# Designing an antibody against TusD

A tyrosine on a loop of TusD, a sulfurtransferase complex subunit from Thalassotalea, meets both chains of the antibody Fv studied here. All structures and all gains, losses and ties below are computed estimates, not measurements.

Target: MKTIAVMITSSPLSNLTATSIALVEQLAARYDTEVIGVFFYQEGALNASASTAIPADEYQTIKQWQTLHQAHSIPLHLCITAAEKRGLSDDWQDSTNILPEFTVSGLGEFVSLYSAADQVIQL

Starting design: VH: EVQLVESGGGLVQPGGSLRLSCAASEFYISDRDMSWVRQAPGKGLEWVSVIYFSGSIYYADSVKGRFTISRDNSKNTLYLQMNSLRAEDTGVYYCARLFKNAFLYWGQGTLVTVSS VL: DIQMTQSPSSLSASVGDRVTITCQASQDISNELNWYQQKPGKAPKLLIFDADYLLTGVPSRFSASGSGTDFTFTISSLQPEDIATYYCHQYYSNPWTFGQGTRLEIK

Computed backbone of the complex, before any changes:
């Protein structure tokens, strides 16, 4: 059993993000590979925004992450430092603009989690 | 390496209660589908309950309404609260981590004996 | 509930023999059946996913096939370390159910 972490540093509107979603789907369909999580850092943190409004006739990046999370049991990990730099917060004044499918952690814990994989892939 | 360590088994009278714990290492328990499986002495395997990553929960009919599966992320621990215990609940209880709805990783088991 | 019936309930065979165990579901379960090995005093061990997919690291003498209601598990050449009880398990519908087990011994 090979474990893989997928790192996302591109915004939800980038073609690289759409390609990365397709990669995660292909990896998740394999029996010899476990995707331990998808890790959102830098501009990738914007994929976790509850405020993103993608027009219905465009690639539905956010719905695709939610489908991977729900249908394939793929954890979505968000670095809270990267999120806060981009206006996302999980506990400011008891409110959040981070989608509930995303699990937040501090930078040290975030690095520790993806470093546990046998391989980290970033496109 | 992935490890699951069950605890909390013991001797209890019929009608009593017991809480089993399963401590996980090398992964976050809330990131995975987790299950309890039991085995009466000298008998086969019986599925008890599953908690999916999403939070969906299912029980075997024989335990529904009496047993509760739960998890505590801060302790990285899966629980099985067993109430209204019966003699037929006697057995070894295994904690298991699922992969593609198969029990891929198993703990060592903890013995529950329900007897007067 | 889906009943899973294994045959035989117990089996003695010689080293090198081909061993076949069957599992029959009381209704169509597609390919949603897994196979496990349990040695005395140990937790079960997964051998086969989804009727026919051999887990990485499991010896190639183990194989399985089937779909629908009839499933077969085979050891092509029995080894001494294969002494165990074998279980099939369906996850097609809740409650998930196991076969009653097949105890395998060496003559």
């Amino acid at each position: 059993m090979k474990t893989i972490a997928v790192m996302i540093t591109s915004s939800p509107l980038s073609n690289l993000t759409a390609t990365s979603i397709a990669l995660v789907e292909q990896l998740a369909a394999r029996y010899d590979t476990e995707v331990i999580g998808v890790f959102f850092y830098q501009e990738g943190a914007l994929n976790a925004s509850a405020s993103t409004a993608i027009p219905a006739d465009e690639y539905q990046t956010i719905k695709q992450w939610q489908t991977l999370h729900q249908a394939h049991s793929i954890p979505l990990h968000l670095c809270i430092t990267a999120a806060e730099k981009r206006g996302l917060s999980d506990d400011w004044q008891d409110s959040t603009n981070i989608l509930p499918e995303f699990t937040v952690s501090g930078l040290g814990e975030f690095v520790s989690l993806y470093s546990a994989a046998d391989q980290v892939i970033q496109l | 390496e992935v490890q699951l360590v069950e605890s909390g088994g013991g001797l209890v009278q019929p009608g009593g209660s017991l809480r089993l714990s399963c401590a996980a290492s090398e992964f976050y328990i809330s990131d995975r589908d987790m299950s309890w499986v039991r085995q009466a002495p000298g008998k086969g395997l019986e599925w008890v309950s599953v908690i999916y990553f999403s939070g969906s929960i299912y029980y075997a009919d024989s335990v529904k309404g009496r047993f509760t599966i739960s998890r505590d992320n801060s302790k990285n621990t899966l629980y099985l609260q067993m109430n209204s215990l019966r003699a037929e609940d006697t057995g070894v209880y295994y904690c298991a981590r699922l992969f593609k709805n198969a029990f891929l990783y198993w703990g060592q088991g903890t013995l529950v004996t329900v007897s007067s | 509930d889906i009943q899973m019936t294994q045959s035989p309930s117990s089996l003695s065979a010689s080293v090198g023999d081909r061993v076949t165990i069957t599992c029959q579901a009381s209704q169509d379960i597609s390919n949603e059946l897994n196979w496990y090995q349990q040695k005395p005093g140990k937790a079960p061990k997964l051998l086969i996913f989804d009727a026919d997919y051999l887990l990485t690291g499991v010896p190639s003498r183990f194989s399985a096939s089937g779909s629908g209601t009839d499933f077969t598990f085979t050891i092509s050449s029995l080894q001494p370390e294969d002494i165990a009880t074998y279980y099939c398990h369906q996850y097609y519908s809740n409650p998930w159910t196991f076969g009653q087990g097949t105890r395998l011994e060496i003559k």

Numbering runs sequentially along each chain, without a standard antibody scheme. Binder residues are marked heavy or light.

That tyrosine, target Tyr31, is surrounded by heavy Phe99 and Lys100 and light Phe49, Asp50 and Tyr53. Nearby, target Glu34 forms salt bridges with heavy Arg32 and Arg97. Heavy Asp31, Asp33 and Phe53 meet the target between His69 and His77, while heavy Tyr28 reaches target Glu109 and Leu113.

1. With heavy Phe53Met/Lys100Phe and light Thr56Met, does the binder become less sticky? Yes, it is predicted to be much less sticky. Heavy Phe53 in CDR-H2 rests against target His69, Ser73, Ile74 and Pro75, while light Thr56 only grazes target Asp32. Heavy Lys100 in CDR-H3 lies against target Tyr31 and hydrogen-bonds to the backbone of target Ala28, a bond that a phenylalanine side chain cannot make. That may matter, but the variant has no reliable pose to inspect.

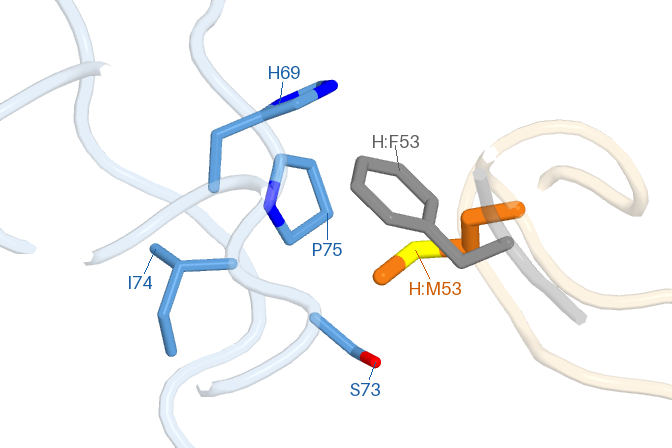
Heavy Phe53Met, overlaid on the earlier pose near target His69, Ser73, Ile74 and Pro75, with the old side chain gray, the new one orange and the target blue. These views use one predicted model apiece and draw its polar contacts as dashes; some don't hold up in repeat predictions, and the text doesn't count them.

2. True or false: heavy Arg97Val/Phe99Tyr would cost the binder some binding? True, the predicted loss is large. Both positions sit in CDR-H3. Valine cannot replace arginine's salt bridge to target Glu34, and tyrosine adds a hydroxyl to a ring that nestles among target Met1, Tyr31 and Glu34. Either could be responsible, as the model cannot place this variant with confidence.

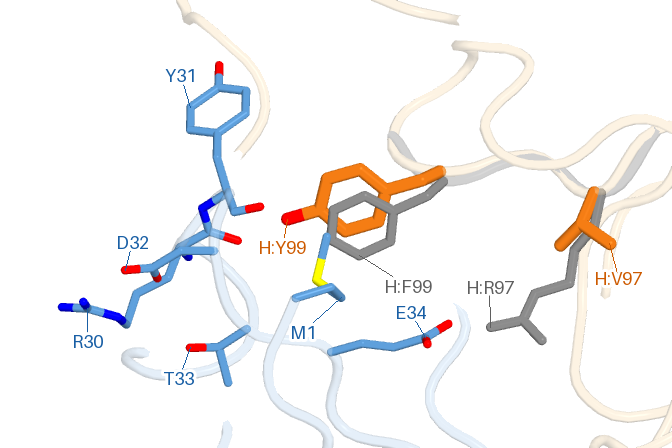
Heavy Arg97Val/Phe99Tyr, overlaid on the earlier pose near target Met1, Tyr31 and Glu34.

3. In which direction does heavy Arg32Trp/Arg97Lys with light Tyr53Leu push predicted binding? Sharply downward. Both arginine partners of target Glu34 change: tryptophan has no charge, and lysine keeps the charge but offers fewer hydrogen-bond donors. Leucine also removes an aromatic neighbor of target Tyr31. No dependable pose emerges, so these remain possible causes only.

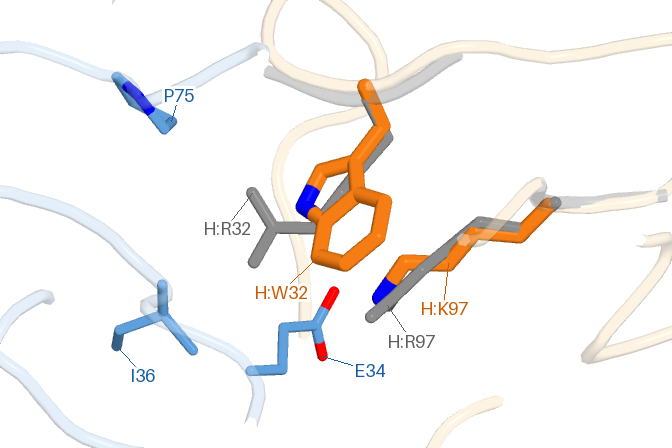
Heavy Arg32Trp/Arg97Lys, overlaid on the earlier pose near target Glu34, Ile36 and Pro75.

4. Does the binder bind better with heavy Asp31Trp/Phe99Trp and light Asp50Asn? No, it is predicted to bind far worse. Heavy Asp31 in CDR-H1 touches target Pro75 and hydrogen-bonds to target His77, while light Asp50 in CDR-L2 hydrogen-bonds to target Tyr31. Two bulky tryptophans may crowd the interface, and neutral asparagine may be a weaker acceptor, though the new placement is too uncertain to tell.

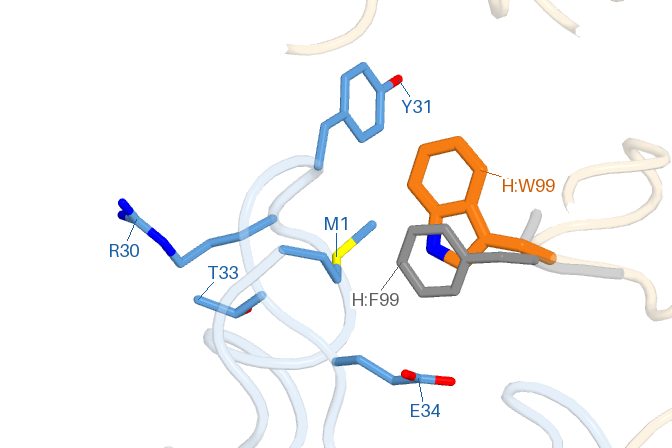
Heavy Phe99Trp near target Met1, Tyr31 and Glu34.

5. Does heavy Asp33Ser with light Phe49Trp lose or gain affinity relative to the best design so far? It loses a great deal of predicted affinity. Serine may be too short to keep heavy Asp33's hydrogen bond to target Ser73, and tryptophan may be too large for the framework position beside target Tyr31. There is no trustworthy pose to settle which.

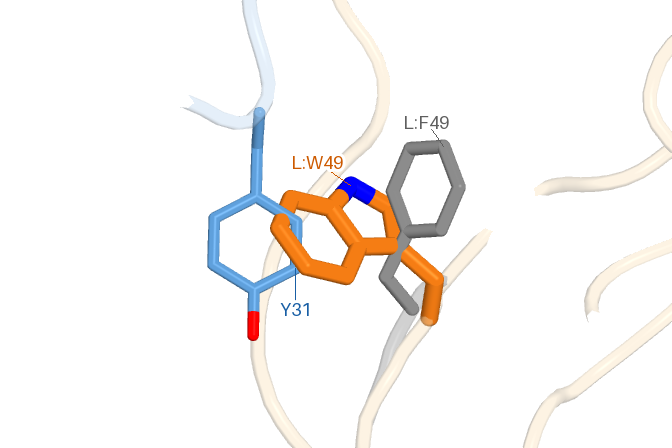
Light Phe49Trp, overlaid on the earlier pose beside target Tyr31.

6. Does heavy Tyr28Lys/Phe99His make the binder less sticky? Yes, far less sticky in the prediction. Heavy Tyr28 in CDR-H1 hydrogen-bonds to target Glu109 and leans on it and target Leu113. Lysine might pair with the glutamate but gives up the ring, while histidine makes heavy position 99 smaller and more polar. The new contacts cannot be modelled reliably, and the starting design remains the best so far.

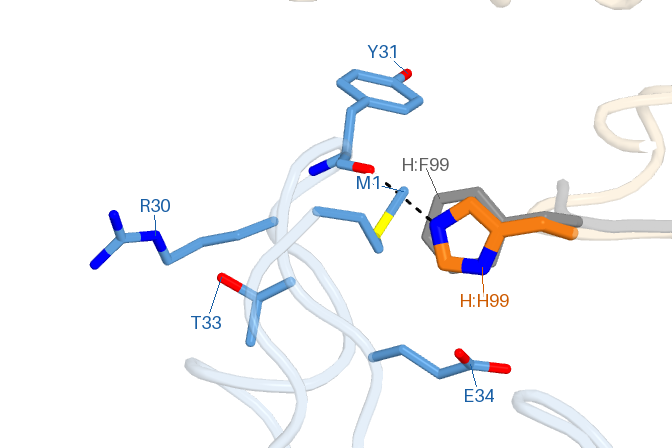
Heavy Phe99His near target Met1, Tyr31 and Glu34.

7. True or false: heavy Asp31Ser/Asp33Glu/Phe53Leu would weaken binding? False, predicted binding stays about the same. Heavy Glu33 keeps both a carboxylate and the hydrogen bond to target Ser73. Heavy Ser31 still touches target Pro75, and heavy Leu53 keeps the phenylalanine's contacts except target Ile74. The hydrogen bonds to target His77 and Glu109 disappear, suggesting that neither is essential. These substitutions are not carried forward.

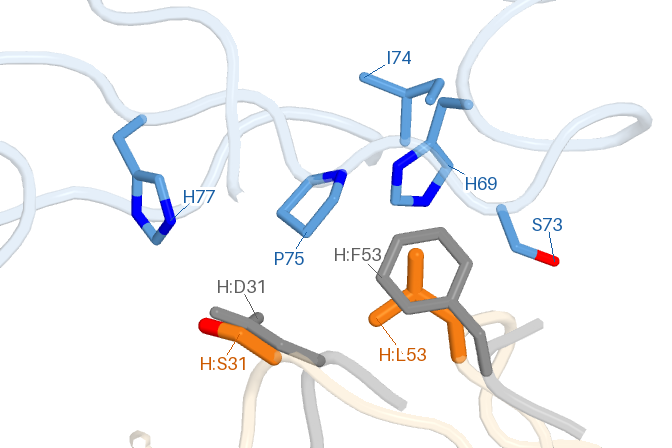
Heavy Phe53Leu and Asp31Ser near target His69, Ser73, Pro75 and His77.

8. Which way does heavy Ser56Asp with light Tyr91His move binding? Upward, according to the model, making this the best design so far. Neither position, in CDR-H2 and CDR-L3 respectively, holds a steady target contact before or after. Elsewhere, heavy Tyr28 lets go of target Glu109, and heavy Asp31 loses its bond to target His77. The contacts do not explain the gain.

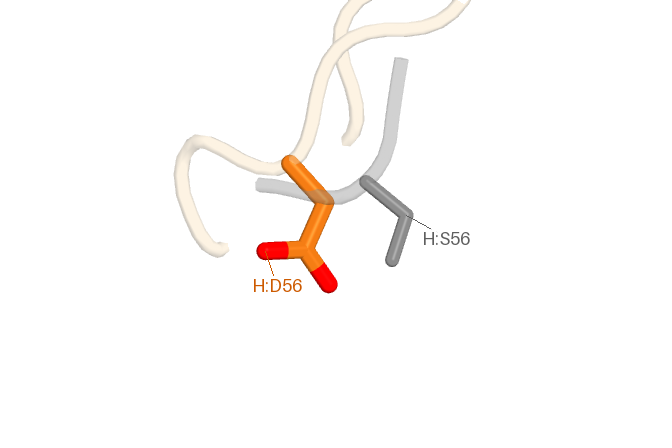
Heavy Ser56Asp, with no target residue close enough to draw.

9. Does the binder bind better with heavy Asp31Leu/Phe53Leu? Yes, it is predicted to bind better, and both substitutions are kept. Heavy Leu31 lies against target His77 as well as Pro75, where the aspartate was touching only the proline. Heavy Leu53 retains all the phenylalanine's partners, though heavy Tyr28 slips off target Leu113 in this model. Replacing a charge that had lost its hydrogen bond with a nonpolar surface plausibly helps, but neither leucine is tested alone.

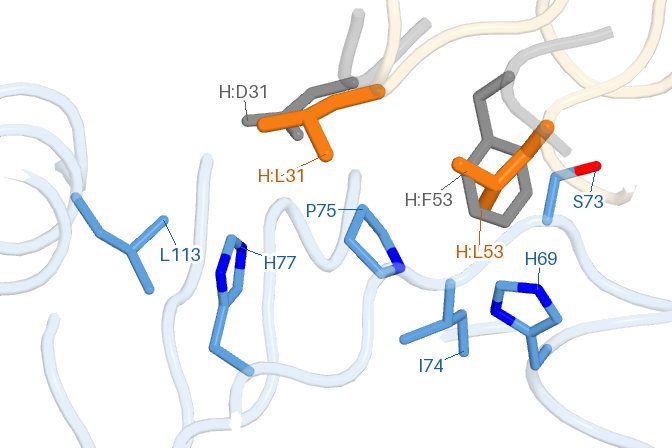
Heavy Asp31Leu/Phe53Leu near target His69, Ser73, Ile74, Pro75 and His77.

10. Is affinity lost or gained with heavy Ile29Val and light Phe49Leu/Leu55His? Predicted affinity is gained, and this becomes the best design so far. Light Leu49 sits against target Tyr31 just as the phenylalanine did, so an aromatic ring seems unnecessary there. The other two positions have no steady target contact in either form, leaving the source of the gain unclear.

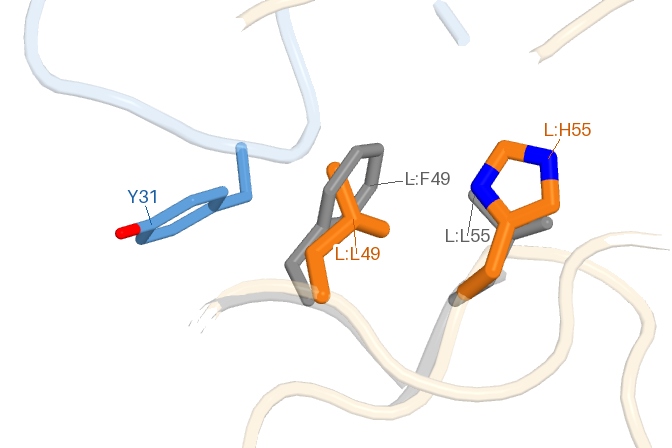
Light Phe49Leu/Leu55His near target Tyr31.

11. With heavy Asp33Asn and light Tyr53Leu/Thr56Phe, is the binder less sticky? Yes, it is expected to be much less sticky. Asparagine removes the charge from target Ser73's hydrogen-bond partner, leucine again takes a ring away from target Tyr31, and phenylalanine adds bulk where light Thr56 brushes target Met1. With no convincing pose, the loss cannot be pinned on any one of them.

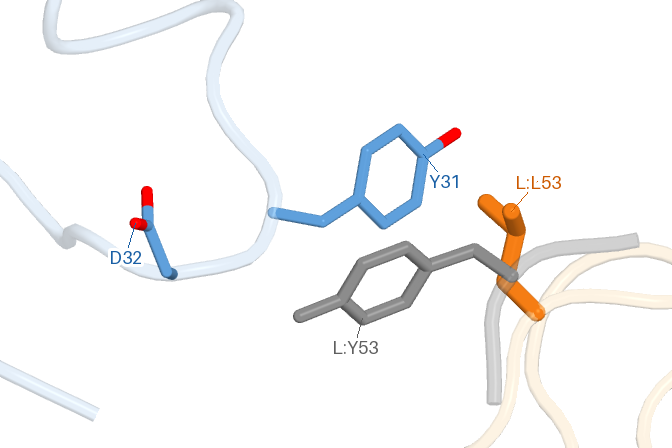
Light Tyr53Leu near target Tyr31 and Asp32.

12. True or false: heavy Asp33Gly/Leu104Lys with light Thr56Ser would cost binding? True, much of the predicted binding is lost. Glycine has no side chain to offer target Ser73. The other two positions only skim target Met1, although lysine brings a charge to a nonpolar spot in CDR-H3. The pose is again uncertain, but serine, asparagine and glycine at heavy position 33 have each accompanied a large loss, hinting that the carboxylate matters.

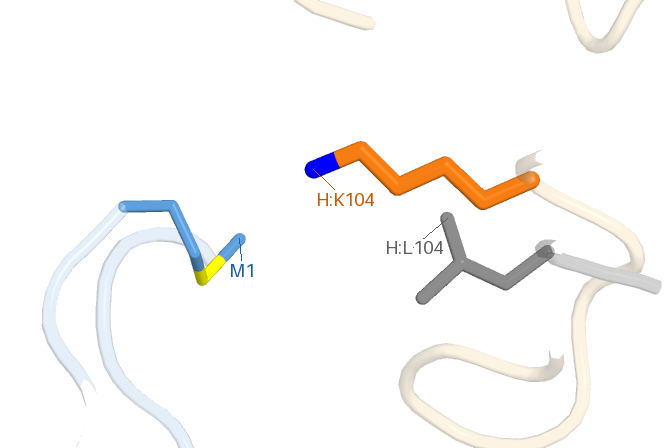
Heavy Leu104Lys near target Met1.

13. In which direction does heavy Tyr28Phe/Leu31Tyr push binding? Neither, as predicted binding stays roughly put. Heavy Tyr28 touches target Leu113 in the best design so far, and phenylalanine does the same. Heavy Tyr31 gives up target Pro75, keeps His77, reaches Thr103 and Leu113, and hydrogen-bonds to Glu109. The wider reach brings no clear net benefit, and the pair is not kept.

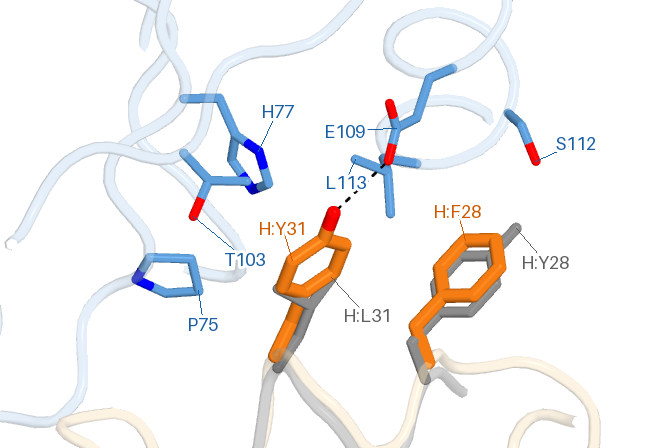
Heavy Tyr28Phe/Leu31Tyr near target Pro75, His77, Thr103, Glu109 and Leu113.

14. Does the binder bind better with heavy Arg32Tyr/Asp56Gln? No, the prediction is far worse. Heavy Tyr32 rests on target Glu34 and Ile36 but cannot form the salt bridge, and heavy Gln56 loses the aspartate's faint touch on target Gln70. Heavy Phe99 picks up target Thr33, yet heavy Leu31 leaves target Pro75 and His77, and heavy Leu53 leaves target His69. Losing the charge pair may unsettle the neighboring patch, though the second substitution could contribute.

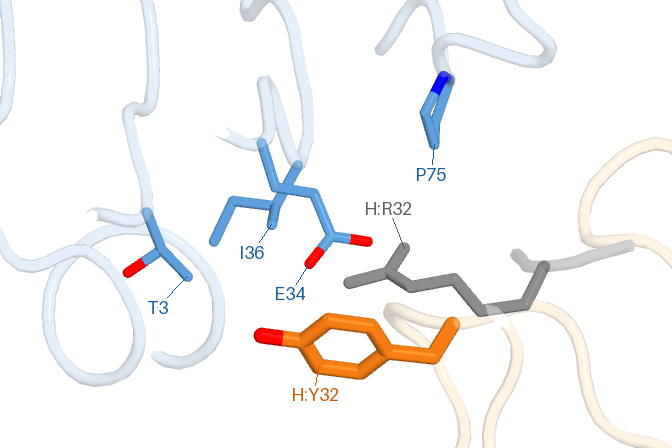
Heavy Arg32Tyr near target Glu34, Ile36 and Pro75.

The best design overall comes from trial 10 and carries heavy Ile29Val/Asp31Leu/Phe53Leu/Ser56Asp and light Phe49Leu/Leu55His/Tyr91His. It is predicted to bind far better than the start, with a confidently modelled interface.

Final design: VH: EVQLVESGGGLVQPGGSLRLSCAASEFYVSLRDMSWVRQAPGKGLEWVSVIYLSGDIYYADSVKGRFTISRDNSKNTLYLQMNSLRAEDTGVYYCARLFKNAFLYWGQGTLVTVSS VL: DIQMTQSPSSLSASVGDRVTITCQASQDISNELNWYQQKPGKAPKLLILDADYLHTGVPSRFSASGSGTDFTFTISSLQPEDIATYYCHQHYSNPWTFGQGTRLEIK

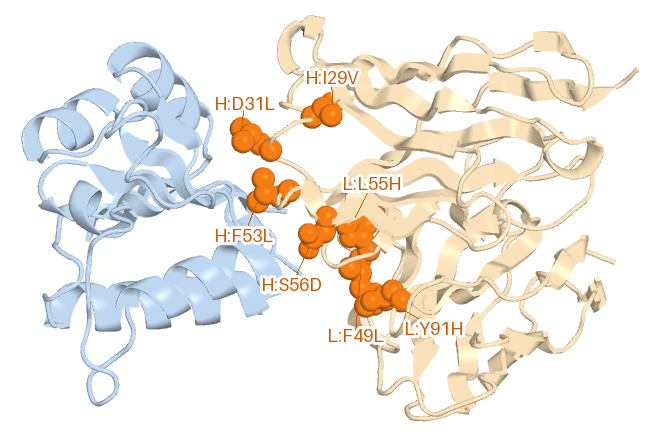
The final complex, with the target pale blue, the binder pale orange and the side chains that differ from the start as orange spheres.

So what does TusD want? Every trial combines substitutions, so single-position lessons are inferences. The predictions favor arginines at heavy 32 and 97 facing target Glu34, and a carboxylate at heavy 33 for target Ser73. Around target Tyr31, they favor keeping heavy Phe99 and Lys100 and light Asp50 and Tyr53, with leucine at light 49. Leucines at heavy 31 and 53 suit the patch around target Pro75, while either tyrosine or phenylalanine at heavy 28 can cover target Leu113.

The predictions argue against replacing either arginine, neutralizing heavy 33, putting tryptophan beside target Tyr31, or making heavy 99 more polar. Extra contacts alone do not ensure a predicted gain, and positions with no steady target contact are still worth exploring.